The site on this DUF1795 domain-containing protein from Mixta poses a problem of mixed chemistry. Aliphatic side chains and methionines lie among hydroxyls, amides and charged groups, so a binder must cover nonpolar surface while compensating the polar groups from which it displaces water.

Target sequence: MSNTTSRCLFTEGSLAIPEGYIDQTVNVFRPMNGAKTAYSIARDRLPAGVTLADHISNQLAMLEKHMPGNQITERSSVWLGDRVIEGEQIVIEMQREGQHITQHQAIFLLDATLLVFTQTKNGPLAEEDNAQFTALLASFKPAA

Starting minibinder, 63 residues: RIDVLEDKKGRKYLRVLFIFYNSKGELKREIFEFYVDADPQGNVDVAKLKWIINVLFSIVLAQ

The two are predicted to dock like this:
């Protein structure tokens, strides 16, 4: 009953999502003023009967198969918010046209919704990049 | 722009094109290509590749 009318909330306001549609909003935070990291938040649905851990393993296997040569240098637990949701983080080291690219993803399951937070940089992540991503995740507050 | 294409040997690959202005305001064009699997009917399920495409999009966002 609670999902007969759903709203999409965004910076400027909200709107009613048409019946039969799901919200797959992508948020993008682009660097400005010399900042070198970009952020995004993506949504997807977790297939029934699949754990978060298995989903992540499957996605990493797909990445290795279709774009070989990447390295996964981190896979561990991480919190969203002030210990609100526990999920997994991964660090992907990539090479493209002589450039070293690093992606730090934090992935959480909220009901059936996958939330994927991504921090991307040309070059290695510095301690201040990690601190910024940690602060971003820690600032999460669930909707009422 | 996303296209499903074939090479001369009949192997399916995805071409993902981004056209954007970078952080310096310069118009840039990034092309990513990688081989993909097709089902027995020759169809490619691009939805299964969504996470990889998001990885590529994030690379562009950092420029």
């Amino acid at each position: 009953m609670s999902n007969t009318t759903s709203r999409c909330l965004f910076t400027e306001g909200s709107l009613a999502i048409p019946e039969g549609y799901i919200d797959q909003t992508v948020n993008v935070f682009r660097p400005m003023n010399g900042a070198k990291t970009a952020y995004s938040i993506a949504r997807d649905r977790l297939p029934a009967g699949v754990t978060l851990a298995d989903h992540i393993s499957n996605q990493l296997a797909m990445l290795e198969k279709h774009m070989p040569g990447n390295q996964i240098t981190e896979r561990s637990s991480v919190w969203l918010g002030d210990r609100v949701i526990e999920g997994e983080q991964i660090v992907i080291e990539m090479q493209r046209e002589g450039q070293h690219i690093t992606q730090h993803q934090a992935i959480f399951l909220l009901d059936a919704t996958l939330l994927v937070f991504t921090q991307t940089k040309n070059g290695p992540l510095a301690e201040e990049d990690n601190a910024q991503f940690t602060a971003l995740l820690a600032s999460f507050k669930p909707a009422a | 722009r996303i296209d499903v294409l074939e090479d001369k040997k009949g192997r399916k690959y995805l071409r993902v094109l981004f056209i954007f202005y970078n952080s310096k305001g310069e118009l840039k064009r990034e092309i990513f290509e990688f081989y993909v699997d097709a089902d027995p009917q020759g169809n490619v399920d691009v939805a299964k590749l969504k996470w990889i495409i998001n990885v590529l999009f994030s690379i562009v966002l950092a420029q």

All structures and outcomes here are computed predictions, untested by experiment. The binder meets the target mainly through its helix and third strand. Each trial makes one or more replacements in the best design so far, called the parent, and is compared with it.

### Trial 1: F32W

With F32W, predicted binding weakens. The parent's F32, on the third strand, rests against target R96. The variant cannot be placed reliably, so poor accommodation of the larger indole is only a conjecture.

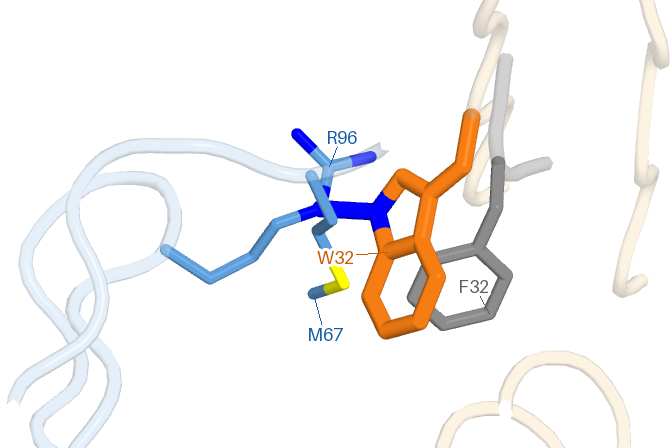
F32W beside target M67 and R96, with the old side chain gray, the new one orange and target residues blue. Throughout, dashed lines are the polar contacts of just the one model drawn; the text goes by what most predictions agree on, which may be fewer bonds.

### Trial 2: W51Q/I59L

Variant W51Q/I59L is modelled as a severely compromised binder. In the parent's helix, W51 lies against target Q59, L60, L63, I90 and I92 and hydrogen-bonds to Q105, while I59 meets target M94 and I101. No dependable complex emerges. Losing the broad indole is a plausible cause, although neither replacement is isolated.

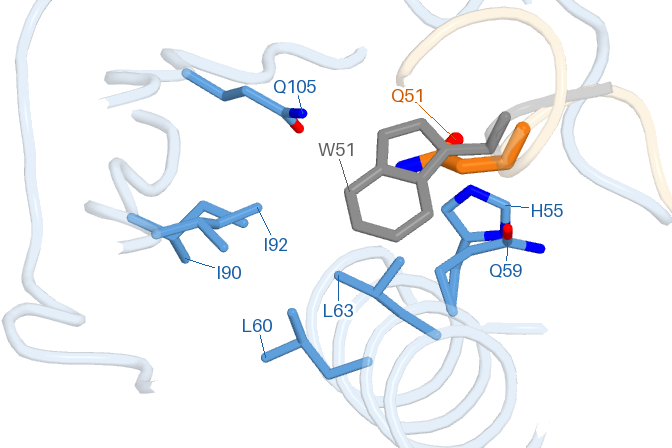
W51Q among target Q59, L60, L63, I90, I92 and Q105.

### Trial 3: L61M

The predicted affinity conferred by L61M roughly equals that of the parent, which is retained. Near the helix end, methionine covers target V28 and R30 as leucine does. A hydrogen bond appears between binder S58 and target S40, without evident benefit.

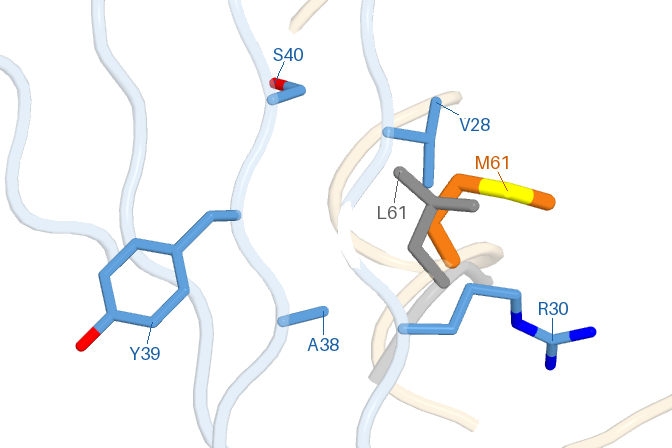
L61M near target V28, R30, A38 and S40.

### Trial 4: D37F

The binder is altered by D37F, and its modelled grip loosens greatly. Loop residue D37 forms a salt bridge with target K65, which phenylalanine cannot reproduce. That loss probably contributes, though the variant's binding geometry is uncertain.

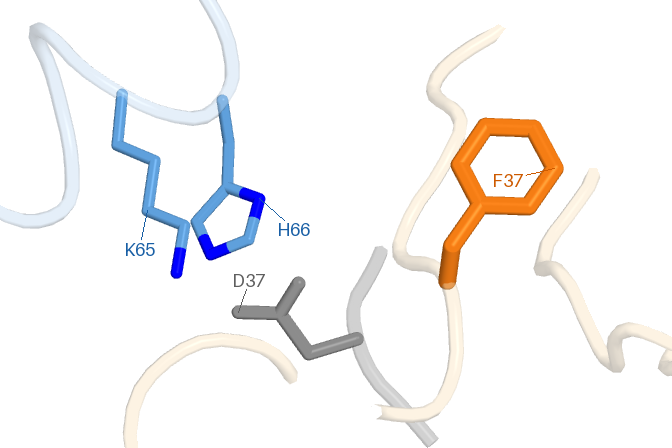
D37F, laid onto the parent's pose, beside target K65 and H66.

### Trial 5: S58N

S58N improves predicted binding and is carried forward. The helix serine only grazes the target's sheet, whereas asparagine hydrogen-bonds to target S40 and packs against T118. Its longer side chain appears to close a gap while remaining polar enough for these hydroxyl-bearing neighbours.

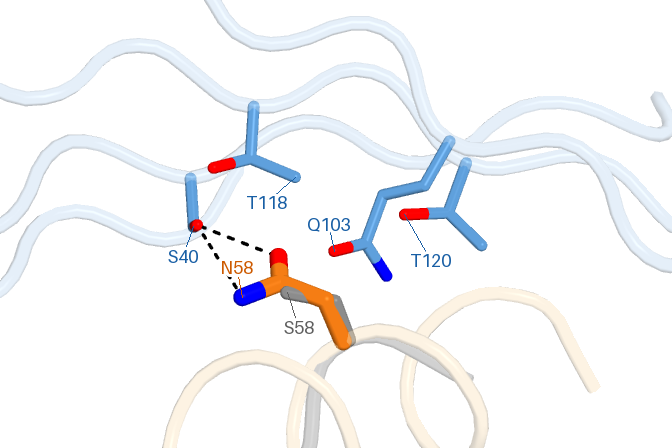
S58N facing target S40, Q103, T118 and T120.

### Trial 6: N54Y/L61I

When N54Y/L61I is tried, computed binding rises, and the variant becomes the parent. Binder N54 scarcely reaches the sheet, but Y54 covers target A42, V116 and T118 and hydrogen-bonds to S40 and T118. Binder I61 keeps target V28 and adds A38, and binder N58 gains packing against target Q103. Tyrosine's ring and hydroxyl seem well matched to this mixed surface, but the improvement belongs to the pair.

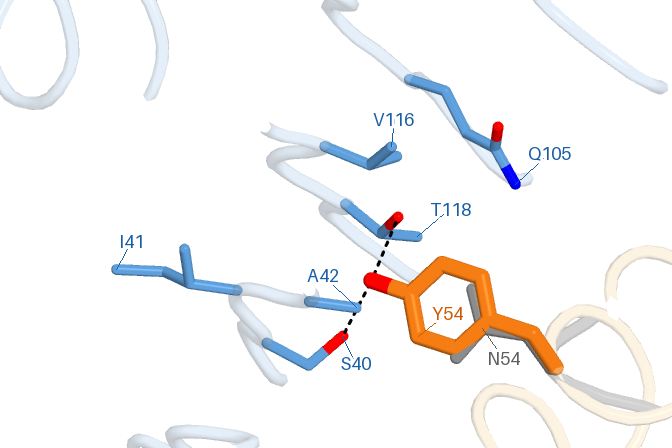
N54Y over target S40, A42, V116 and T118.

### Trial 7: V55N

With V55N, predicted binding holds about steady, and the parent stays. This helix position keeps its backbone hydrogen bond to target Q103, exchanging contact with target M94 for packing against Q103 and a hydrogen bond to Q105. Binder I52 and L56 lose target M62 and M67, respectively, so polar gains may offset nonpolar losses.

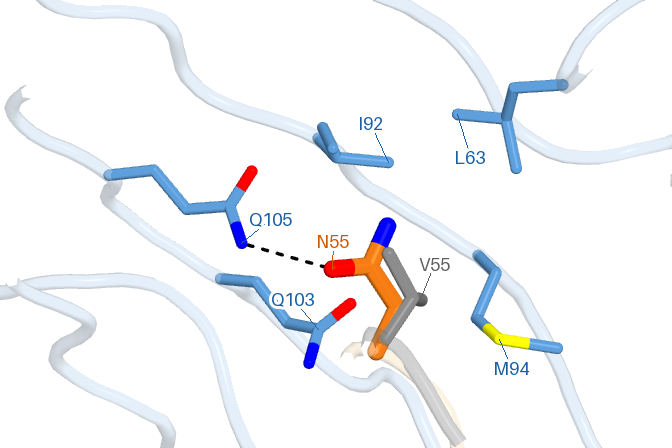
V55N among target L63, M94, Q103 and Q105.

### Trial 8: N58T

Variant N58T behaves in the prediction as a far poorer binder. Threonine still touches target T118 but hydrogen-bonds to Q103 instead of S40. Binder Y54 also loses target V116, and binder I61 loses target A38, suggesting that the shorter, branched side chain changes how the helix sits.

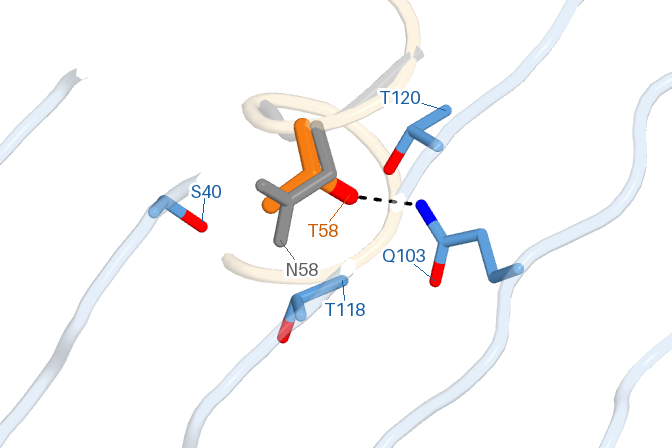
N58T beside target S40, Q103, T118 and T120.

### Trial 9: F32W/W51Y

The computed affinity conferred by F32W/W51Y trails that of the parent. Binder W32 still lies against target R96. Binder Y51 keeps target Q59 and the hydrogen bond to Q105, while trading I90 for L60 and L63. These contacts do not clearly explain the decline, and since F32W is unfavourable alone, W51Y cannot be singled out.

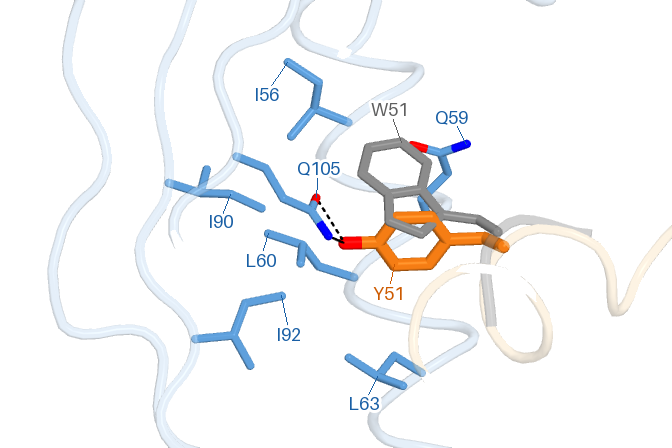
W51Y among target Q59, L60, L63, I90 and Q105.

### Trial 10: K48E/L56K

The binder is altered by K48E/L56K, and its predicted hold slackens sharply. In the parent's helix, K48 merely brushes target M62, while L56 packs against target M67. A charge beside that methionine may be costly, but the variant has no trustworthy placement and the charge reversal at binder position 48 could also matter.

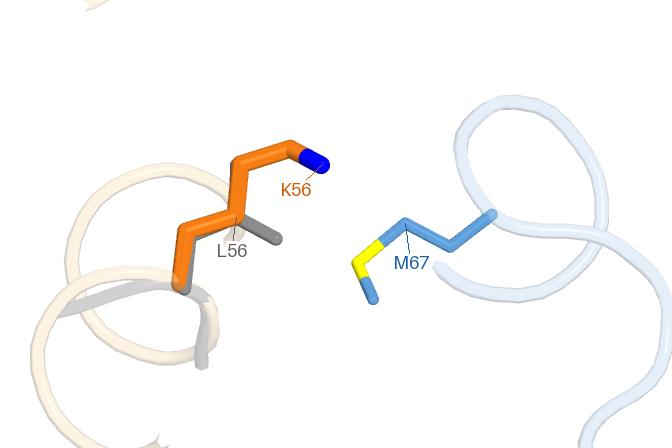
L56K next to target M67.

### Trial 11: V55L/N58Y

V55L/N58Y weakens modelled binding. Binder L55 contacts target L63 and Q103 in place of M94. Binder Y58 covers target S40, T118 and T120 without asparagine's hydrogen bond, and binder Y54 loses its own bonds to target S40 and T118. The added ring may crowd its neighbour one helical turn away.

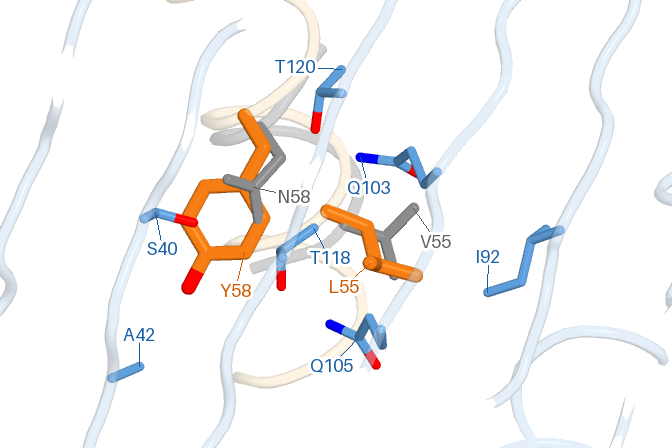
V55L/N58Y facing target S40, Q103, T118 and T120.

### Trial 12: V55S

On trying V55S, predicted binding drops. Serine adds a side-chain hydrogen bond to target Q103 but gives up M94. Binder W51 shifts from target Q105 toward A42, D44 and H55. Because asparagine is tolerated here, the likelier difficulty is serine's small size and the accompanying rearrangement, rather than polarity.

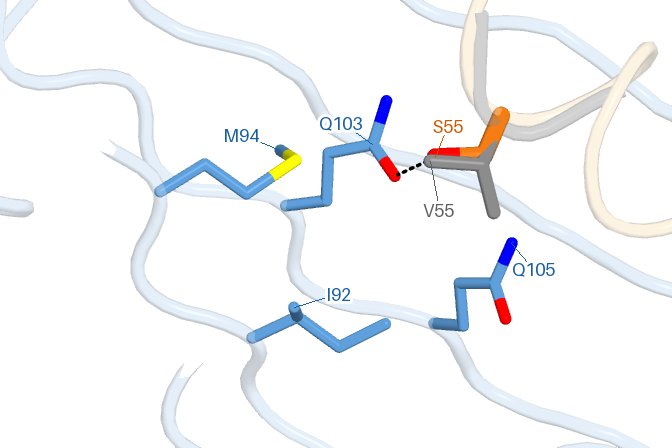
V55S near target I92, M94, Q103 and Q105.

### Trial 13: L56I/F57L

With L56I/F57L, binding is expected to weaken. Binder I56 preserves the contact with target M67, but L57 finds no lasting partner where phenylalanine meets target V28. Binder I61 also loses target A38. Reduced reach at helix position 57 is a reasonable, though unisolated, explanation.

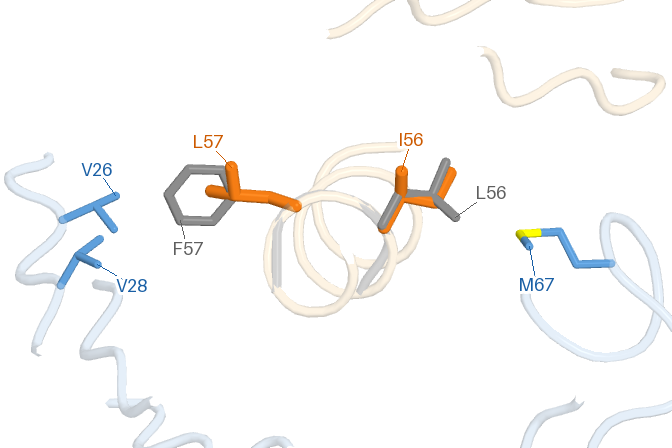
L56I/F57L beside target V26, V28 and M67.

### Trial 14: L49Y

Variant L49Y is predicted to be an improved binder and becomes the parent. Early in the helix, leucine hardly engages target M62 and H66, whereas tyrosine lies against both. Binder K48 also gains target M62, although binder I52 loses target H66. An aromatic face plausibly suits the polarizable sulfur and imidazole of this target helix.

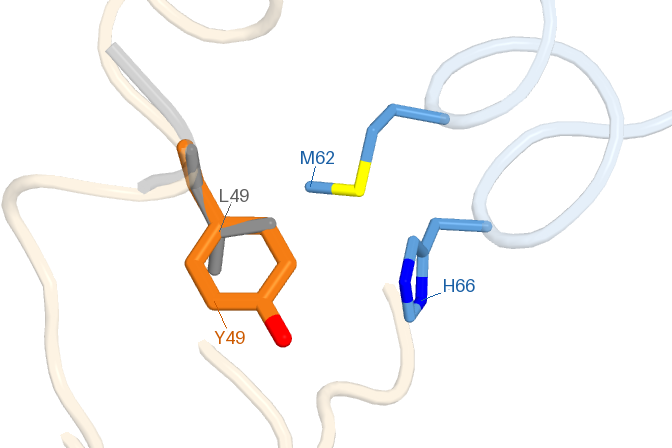
L49Y alongside target M62 and H66.

### Trial 15: E30Q/V36Y

The modelled affinity conferred by E30Q/V36Y falls far below the parent's. On the third strand, E30 forms a salt bridge with target R96 despite the nearby like charge of target E97, while neutral Q30 makes only glancing contact with that arginine. Binder loop position 36 stays marginal to target H66 with either residue. The lost charge pair is the more visible cause, but tyrosine may contribute.

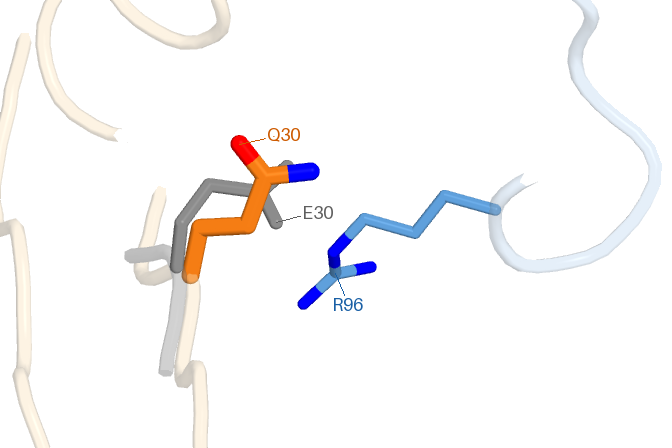
E30Q next to target R96.

### Trial 16: N58Y

The binder is altered by N58Y alone, and its computed grip becomes much looser. Tyrosine packs against target S40, Q103 and T118 but forfeits the hydrogen bond to S40. Binder Y54 loses its bond to that serine and its contacts with target A42 and V116, supporting the inference that the rings compete for space.

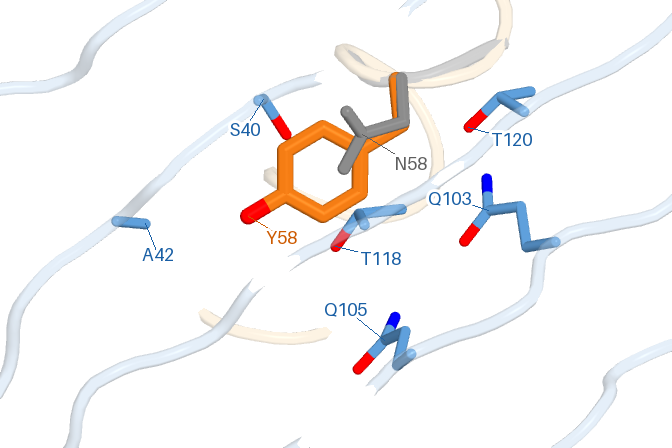
N58Y over target S40, A42, Q103 and T118.

### Trial 17: Y54R

Y54R weakens predicted binding. Arginine retains target A42 and forms a salt bridge with D44, but abandons the hydrogen bonds to S40 and T118 and the packing against V116 and T118. The new charge pair apparently does not repay the loss of tyrosine's fit to the sheet.

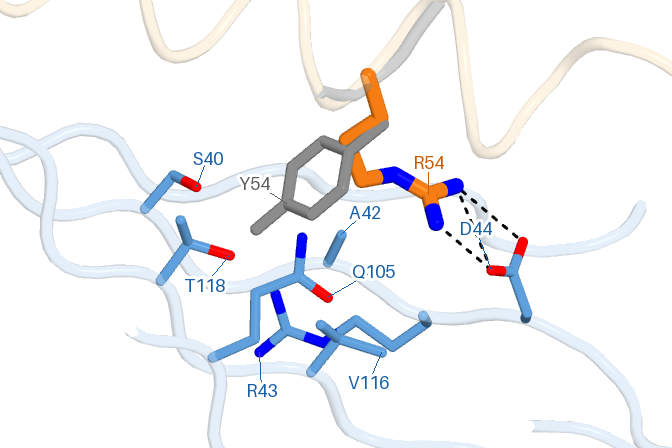
Y54R among target S40, A42, D44, V116 and T118.

### Trial 18: V55L/N58S

When V55L/N58S is tried, modelled binding falls. Binder L55 exchanges target M94 for L63, I92 and Q103. Binder S58 still hydrogen-bonds to target S40 but lacks asparagine's packing against Q103 and T118. Together with trial 5, this suggests that the hydrogen bond alone is insufficient, although leucine's share is unresolved.

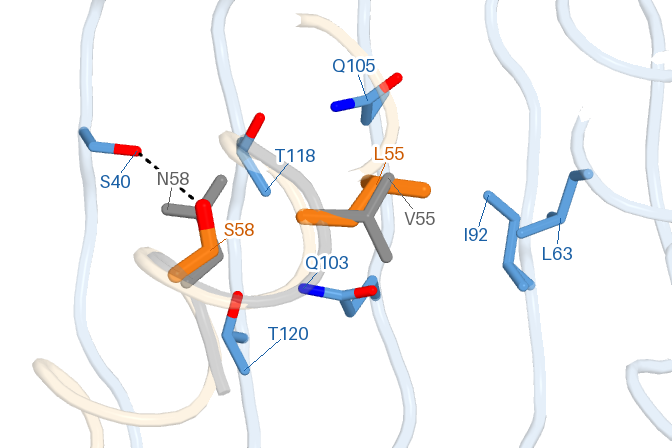
V55L/N58S facing target S40, L63, I92, Q103 and T118.

### Trial 19: F57D/Q63M

With F57D/Q63M, predicted binding weakens greatly. The parent's F57 covers target V26 and V28, whereas aspartate makes no persistent contact. The binder's terminal residue remains peripheral, skimming target R30 as glutamine and R96 as methionine. Putting a carboxylate in place of a ring beside the valines is probably the main cost.

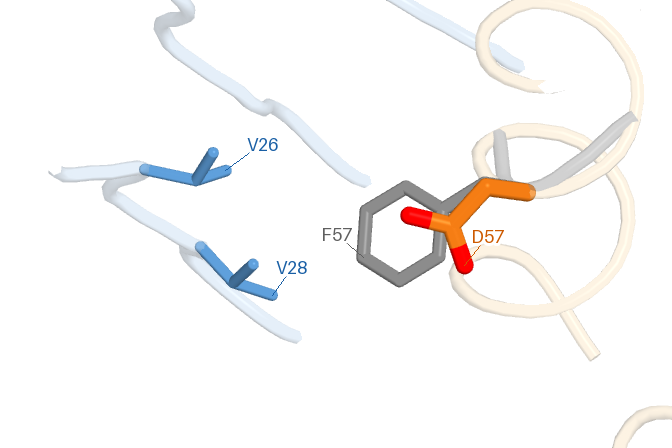
F57D beside target V26 and V28.

### The resulting interface

The best design is that of trial 14, which carries L49Y/N54Y/S58N/L61I and is predicted to bind far better than the start, with a confidently modelled interface.

Final sequence: RIDVLEDKKGRKYLRVLFIFYNSKGELKREIFEFYVDADPQGNVDVAKYKWIIYVLFNIVIAQ

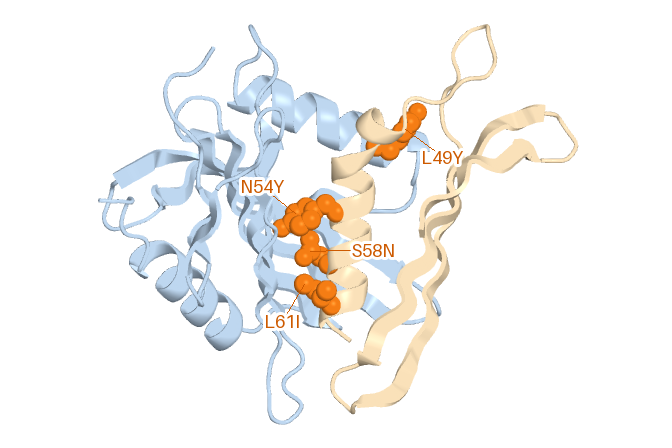
The final complex, with the target pale blue, the binder pale orange and side chains that differ from the start as orange spheres.

The predictions favor a binder helix rich in aromatic side chains: Y49 against target M62 and H66, W51 among target L63, I90, I92 and Q105, and F57 over target V26 and V28. Facing target S40 and T118, they favor residues that both pack and hydrogen-bond, namely tyrosine at binder position 54 and asparagine at 58. Aliphatic residues at binder positions 52, 56, 59 and 61 cover the surrounding nonpolar surface, and position 55 accepts valine or asparagine. Outside the helix, the favored designs keep F32 and acidic E30 against target R96, and acidic D37 against target K65.

Within the binder, the predictions argue against threonine or tyrosine at 58, arginine at 54, serine at 55, tryptophan at 32 and phenylalanine at 37. Paired replacements also caution, less directly, against removing the rings at 51 and 57, placing a charge at 56 or neutralizing position 30.